# Fitting a helical minibinder to a HARE-type domain

How can a binder cover an exposed helix while also satisfying the polar loops around it? Nonpolar side chains benefit from being shielded from water, but buried amides and charges need new partners. This site on an HTH HARE-type domain-containing protein from Salinicola presents both kinds of surface.

Target sequence: MTILTFPQHNRVDLMQLTLGVLGNGPASAEDISEILAKKGYHGFSAEGVEQAIDGLRRNGYPIESDGDVYWLGDSPKGAA

Starting minibinder, 81 residues: SFIEVMEAKLNELLEQLRQAKTKDERFDIFIEILSWGNYFIDEAERQFGGVDRALVERVKRLVPQYIFEAVQIVVRLNRAQ

The two are predicted to dock like this:
């Protein structure tokens, strides 16, 4: 029998943290880096956030942009 | 079973997310869902990777479904404000 008596939290990565920030509203990569730092998640550059956003898009998340600001779209157009 | 325990925990967290009232609460619960999802994948691989690959692959399919549901919940809640 598998027993999961108390959770052992695994670390979340930058891609997952970025998703959490975008869930709460539109943000630029620089905004996301700053928001994460204020929440105690230090050491992530805007460039790293851009790479994380590319990863999120490859995983099917409908992230839209105007060239600077990113946000999660309403419907997954073309996403499975 | 492993799957039943996992789904019970993830559904419990989704319900907490639906009831959260602030952006900070929603972020924190969302990160907790991700952290538990990572845990369940790692633990499934550790316990069953050599003996039940079908179970491990099922966990790897189910966890993202719960994460996608969590995303939809957070987006809807934040837009309703």
């Amino acid at each position: 029998m598998t027993i999961l008596t108390f959770p052992q939290h695994n670390r979340v990565d930058l891609m997952q943290l970025t998703l959490g920030v975008l869930g709460n509203g539109p943000a630029s990569a620089e905004d996301i880096s700053e928001i994460l730092a204020k929440k105690g998640y230090h050491g992530f550059s805007a460039e790293g956030v851009e790479q994380a956003i590319d990863g999120l898009r490859r995983n099917g998340y409908p992230i839209e942009s105007d060239g600077d600001v990113y946000w999660l779209g309403d419907s997954p157009k073309g996403a499975a | 079973s492993f799957i039943e325990v996992m789904e019970a925990k993830l559904n419990e967290l989704l319900e907490q997310l639906r009831q959260a009232k602030t952006k900070d609460e929603r972020f924190d619960i969302f990160i907790e869902i991700l952290s538990w999802g990572n845990y369940f994948i790692d633990e499934a691989e550790r316990q069953f990777g050599g003996v039940d690959r079908a179970l491990v692959e099922r966990v790897k399919r189910l966890v993202p479904q719960y994460i996608f549901e969590a995303v939809q919940i957070v987006v809807r809640l934040n837009r309703a404000q």

All structures and binding outcomes here are predictions, with no affinity measurements behind them. Each candidate is built on the best design so far and compared with it.

## 1. Positions 30 and 68

Problem: What happens with tyrosine in place of both Phe30, on binder helix 2, and Phe68, on helix 3?

Solution: The pair is predicted to be severely damaging and is dropped. Phe30 rests against target Leu19 and Gly20, whereas Tyr30 gives up Leu19 and hydrogen-bonds to the target's Gln16 backbone. Tyr68 only grazes target Tyr61. A hydroxyl may suit position 30 poorly, though neither mutation is tested alone.

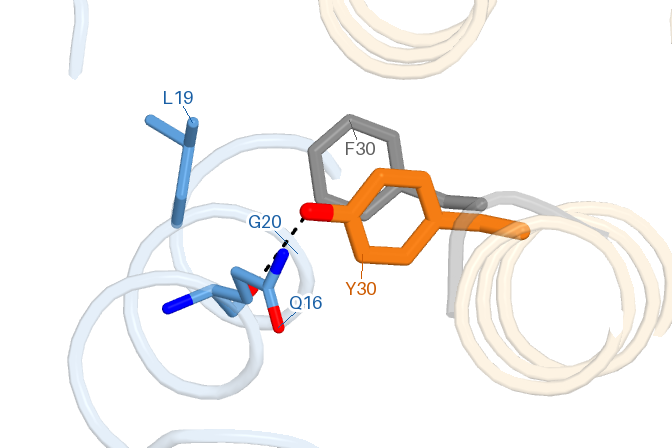
Tyrosine (orange) in place of Phe30 (gray), with target Gln16, Leu19 and Gly20 (blue). Here and below, any dashes link polar atoms that lie close in one sampled model; only those that persist from model to model count as bonds in the text.

## 2. Positions 35 and 75

Problem: How does the binder fare with leucine in place of Ser35 and serine in place of Val75?

Solution: It is predicted to bind far more weakly, and neither mutation stays. No reliable binding arrangement emerges. Plausibly, it misses Ser35's hydrogen bond to the target's Asn10 backbone, Val75's packing against target Leu72, or both.

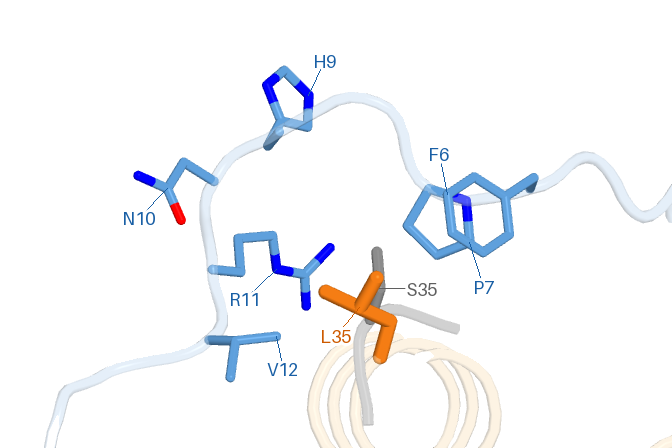
Leucine in place of Ser35, with target His9, Asn10 and Arg11.

## 3. Positions 38 and 47

Problem: What about leucine in place of Asn38 and threonine in place of Gln47, both on helix 2?

Solution: Predicted binding is much weaker, so both are discarded. The binder's placement becomes uncertain. Asn38 hydrogen-bonds to target Gln16 and the Arg11 backbone, which a leucine side chain cannot do. Gln47 merely brushes target Thr2, making position 38 the likelier cause.

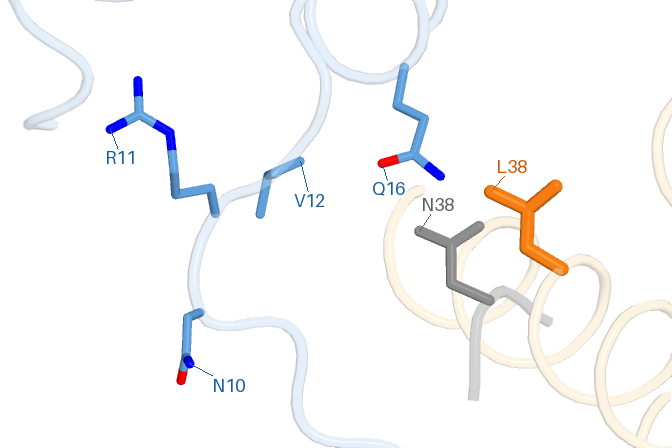
Leucine in place of Asn38, with target Arg11 and Gln16.

## 4. Positions 32, 40 and 74

Problem: What follows from phenylalanine in place of Glu32, methionine in place of Phe40 and isoleucine in place of Val74?

Solution: This candidate is predicted to bind more weakly and is set aside. Position 40 trades target Leu4 for Ile3, position 74 still meets target Gly23, and position 32 remains without a partner. These contacts do not explain the loss.

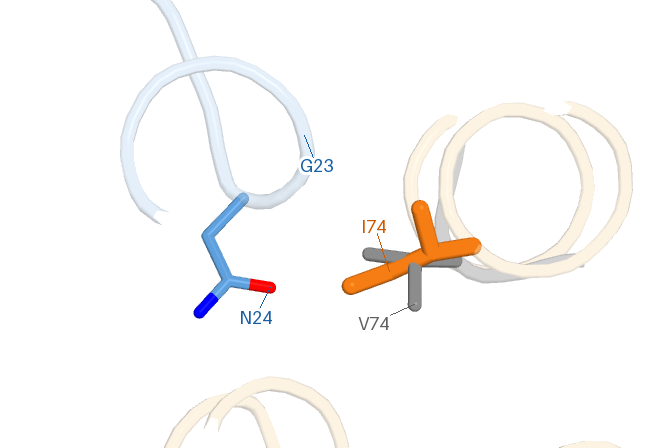
Isoleucine in place of Val74, with target Gly23 and Asn24.

## 5. Positions 48 and 78

Problem: What do leucine in place of Phe48 and tyrosine in place of Asn78 do?

Solution: They are predicted to be advantageous, and both carry forward. Near the end of helix 3, Asn78's hydrogen bonds to target Gly23 and Asn24 give way to a ring lying across target Asn24, Gly25 and Pro26. Glycine and proline can offer an aromatic ring a good resting surface. Leu48 loses only a faint contact with target Thr2.

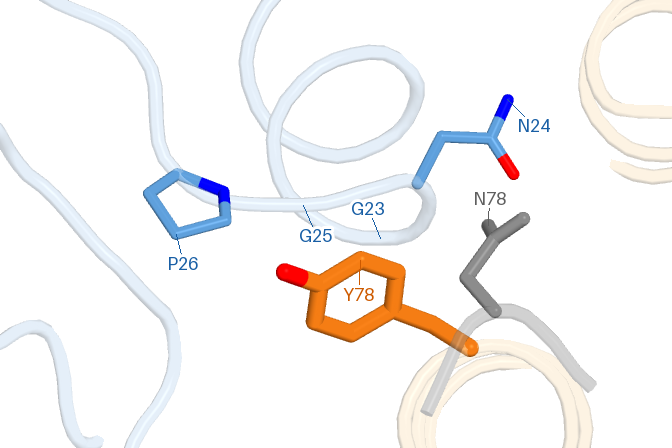
Tyrosine in place of Asn78, with target Asn24, Gly25 and Pro26.

## 6. Positions 32, 68 and 75

Problem: How does methionine in place of both Glu32 and Val75 combine with tyrosine in place of Phe68?

Solution: The result is predicted to bind more tightly and becomes the best design so far. Position 68 moves from target Tyr61 to target Ser75, Pro76 and Lys77, hydrogen-bonding to backbone there. Binder Met75 keeps the contact with target Leu72, and Met32 finds no stable partner. Credit is uncertain, especially as Tyr68 also appears in candidate 1.

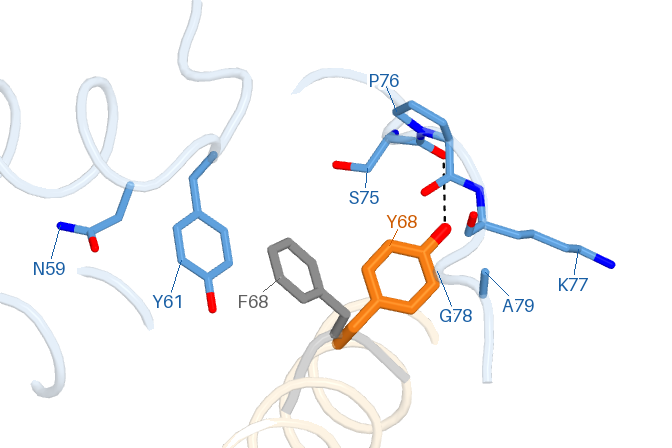
Tyrosine in place of Phe68, with target Tyr61, Ser75, Pro76 and Lys77.

## 7. Positions 23, 74 and 75

Problem: What comes of serine in place of Lys23, alanine in place of Val74 and valine in place of Met75?

Solution: The trio is predicted to be damaging and is not kept. Positions 23 and 74 stop packing against target Asn24, although a backbone hydrogen bond survives. Val75 still reaches target Leu72. The shorter side chains probably cover this region less fully.

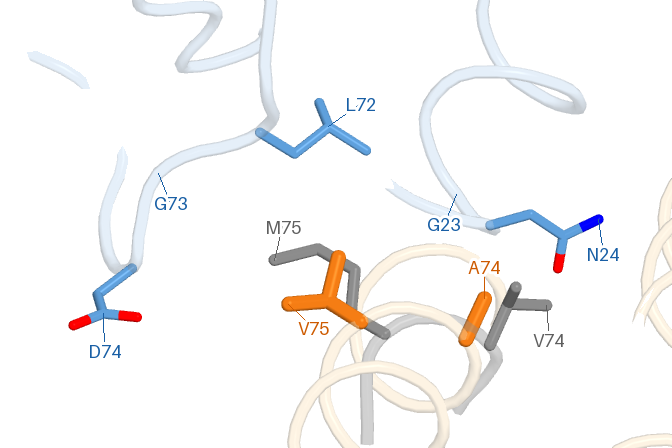
Valine in place of Met75 and alanine in place of Val74, with target Gly23, Asn24 and Leu72.

## 8. Position 78

Problem: What happens with asparagine back in place of Tyr78?

Solution: The reversion is predicted to bind more weakly, so tyrosine stays. Hydrogen bonds to target Gly23 and Asn24 return, but the packing across Asn24, Gly25 and Pro26 disappears. This single mutation suggests that covering the loop is worth more than those bonds, for which water competes.

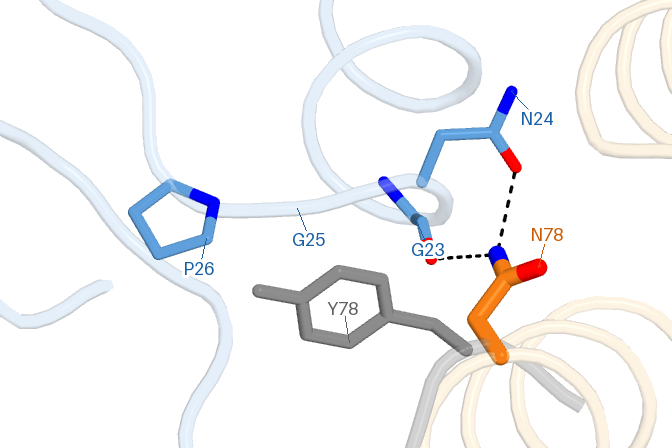
Asparagine in place of Tyr78, with target Gly23 through Pro26.

## 9. Position 34

Problem: What is the effect of alanine in place of Leu34, midway along helix 2?

Solution: The mutation is predicted to be advantageous and joins the best design so far. Both side chains touch target Gln16. Elsewhere, binder Met75 gains target Gly23 while binder Tyr39 loses target Asn10. A smaller residue may relieve crowding, though the contacts do not establish this.

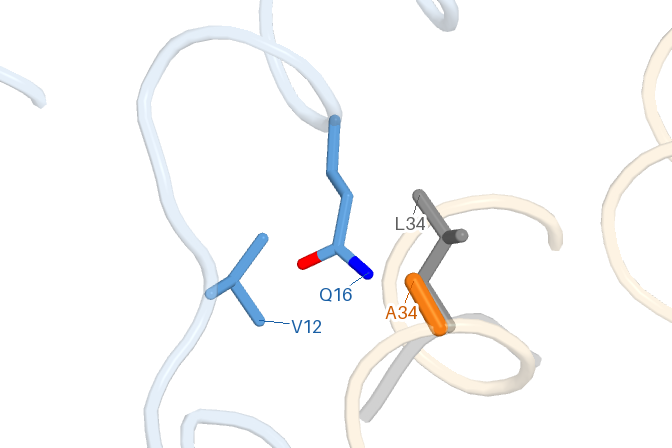
Alanine in place of Leu34, with target Val12 and Gln16.

## 10. Positions 36 and 79

Problem: How do glutamate in place of Trp36 and lysine in place of Arg79 perform?

Solution: They are predicted to be tolerated, with no gain to carry forward. Position 36 switches from target Phe6 to Pro7. Lys79 loses the hydrogen bond to the target's Leu72 backbone but retains the salt bridge to Asp74, suggesting that positive charge may suffice.

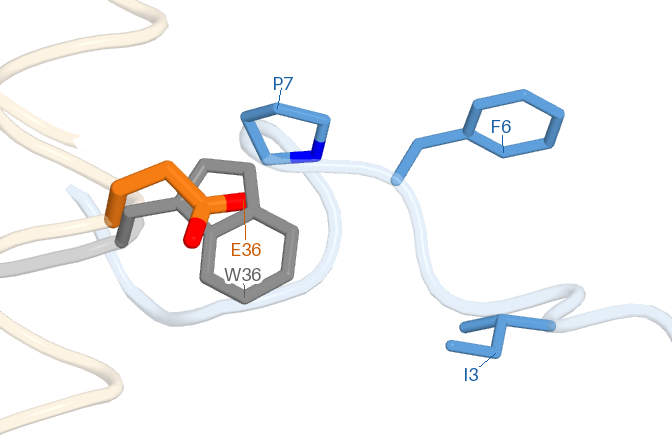
Glutamate in place of Trp36, with target Phe6 and Pro7.

## 11. Positions 31 and 71

Problem: What about arginine in place of Ile31 and methionine in place of Val71?

Solution: Far weaker binding is predicted, and both are rejected. Ile31 sits against target Val12 and Leu17, a nonpolar patch probably unsuited to a charge. The mutated binder shifts, leaving Arg31 skimming target Gly23, Leu72 and Gly73. Met71 reaches more target residues, but binder Phe27, Phe30 and Ala34 all lose contacts.

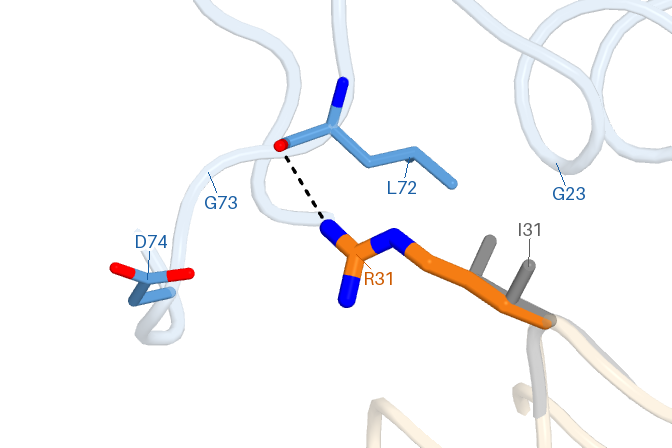
Arginine in place of Ile31, with the old binder overlaid on the new pose and target Gly23, Leu72 and Gly73.

## 12. Position 75

Problem: Does leucine in place of Met75 change anything?

Solution: Predicted binding is about the same, and methionine stays. Leucine loses target Gly23 but still meets Leu72, so either sizeable nonpolar side chain seems adequate.

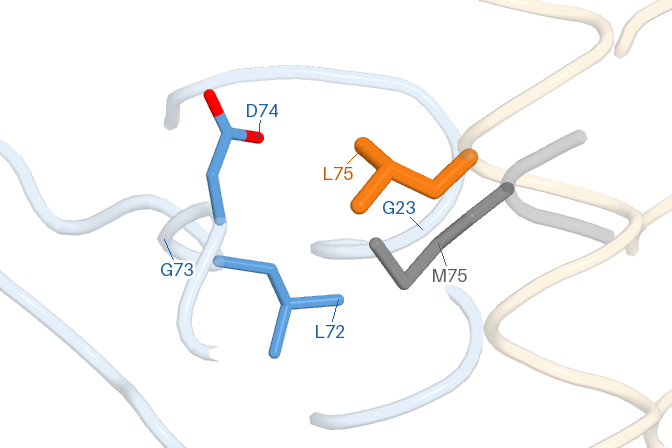
Leucine in place of Met75, with target Gly23 and Leu72.

## 13. Positions 31, 34 and 36

Problem: What results from methionine in place of Ile31, serine in place of Ala34 and phenylalanine in place of Trp36?

Solution: The set is predicted to be tolerated but is not adopted. Each position keeps its target partners: Val12 and Leu17 for Met31, Gln16 for Ser34, and Phe6 for Phe36. Remaining nonpolar, small and aromatic, respectively, probably preserves the fit.

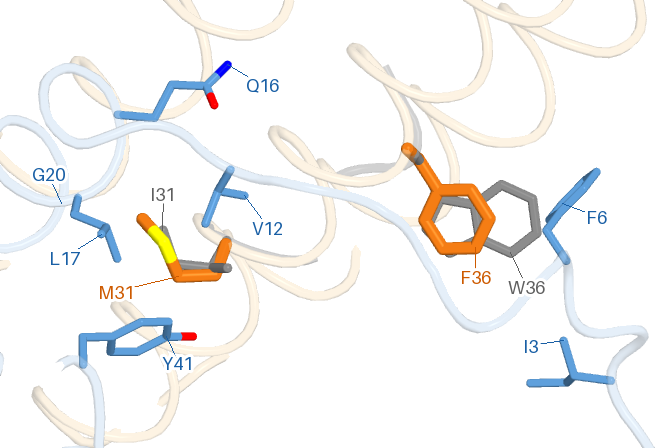
Methionine in place of Ile31 and phenylalanine in place of Trp36, with target Phe6, Val12 and Leu17.

## 14. Positions 31 and 67

Problem: How does the binder respond to leucine in place of Ile31 and threonine in place of Ile67?

Solution: The predicted effect is neutral, and neither is retained. Leu31 keeps target Leu17 and exchanges Val12 for Tyr41, apparently a comparable hydrophobic fit. Position 67 stays at the fringe of the interface.

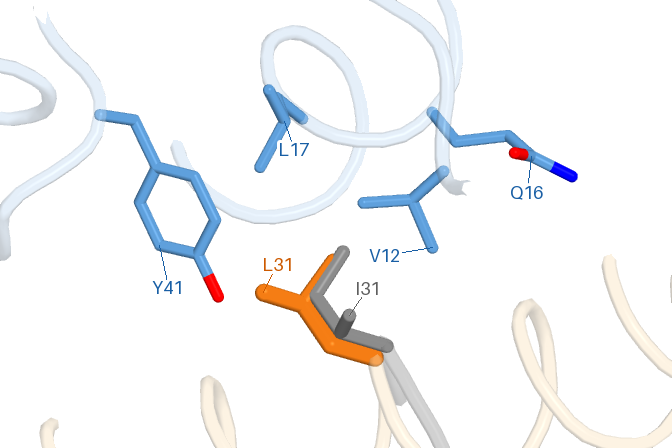
Leucine in place of Ile31, with target Val12, Leu17 and Tyr41.

## 15. Position 12

Problem: What does histidine in place of Glu12, on helix 1, do?

Solution: It is predicted to be tolerated, leaving the best design so far unchanged. Neither side chain consistently touches the target, which likely explains the indifference.

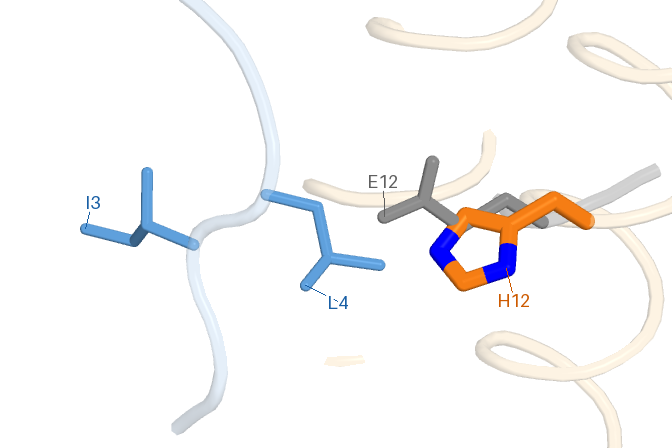
Histidine in place of Glu12, with target Ile3 and Leu4.

## 16. Positions 67 and 78

Problem: What follows from leucine in place of Ile67 and histidine in place of Tyr78?

Solution: Predicted binding holds level, so neither carries forward. Leu67 settles against target Leu19. His78 loses target Pro26 but covers Asn24 and Gly25 and hydrogen-bonds to the Asn24 backbone, consistent with this loop favoring a ring.

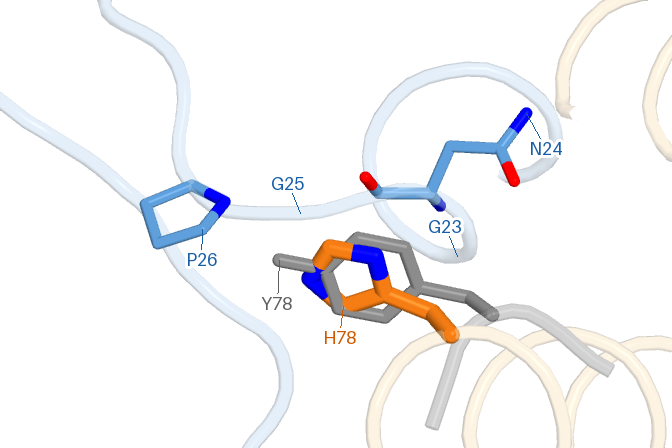
Histidine in place of Tyr78, with target Asn24, Gly25 and Pro26.

## 17. Positions 30 and 39

Problem: How do lysine in place of Phe30 and glutamine in place of Tyr39 fare?

Solution: They are predicted to be damaging and are dropped. Lys30 still lies against target Leu19 and Gly20 and adds hydrogen bonds to Gln16. However, Gln39 loses target Phe6, as does binder Trp36, and binder Asn38 loses its bond to target Arg11. Either partial burial of a charge or lost aromatic packing could be responsible.

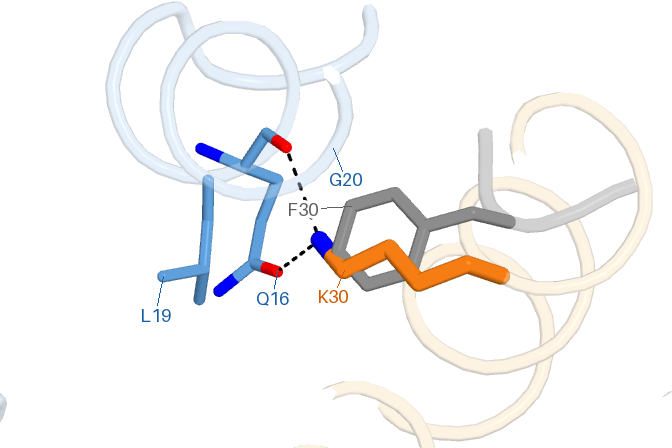
Lysine in place of Phe30, with target Gln16, Leu19 and Gly20.

## What this target wants

Candidate 9 is the best overall, predicted to bind far more tightly than the start, with a confidently modelled interface. It carries Met32, Ala34, Leu48, Tyr68, Met75 and Tyr78.

Final sequence: SFIEVMEAKLNELLEQLRQAKTKDERFDIFIMIASWGNYFIDEAERQLGGVDRALVERVKRLVPQYIYEAVQIVMRLYRAQ

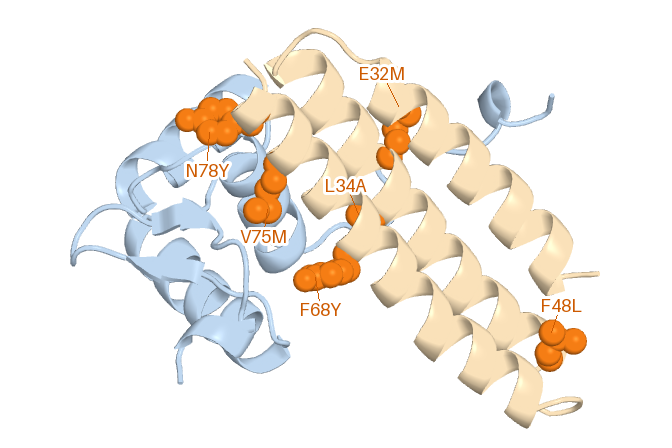
The final complex, with the target pale blue, the binder pale orange and side chains that differ from the start as orange spheres.

On binder helix 2, the predictions favor nonpolar Phe27, Phe30 and Ile31 over the target surface around Leu17 and Gly20. Methionine or leucine also appears acceptable at 31, and position 34 does best small. Around this core, binder Ser35 and Asn38 hydrogen-bond to the target's loop backbone, while binder Asp24, Asp28 and Asp42 pair with target Lys39 or Arg11.

On helix 3, they favor a ring at 78 over target Asn24 and Gly25, methionine or leucine at 75 against target Leu72, and a retained positive charge at 79 beside target Asp74. Binder Tyr68 rests on target Tyr61 in the final model, so its earlier hydrogen bonds are not dependable.

The predictions discourage polar or charged groups at 30 and 31, leucine at 35 or 38, and trimming the side chains around target Asn24, although each warning rests on combined mutations.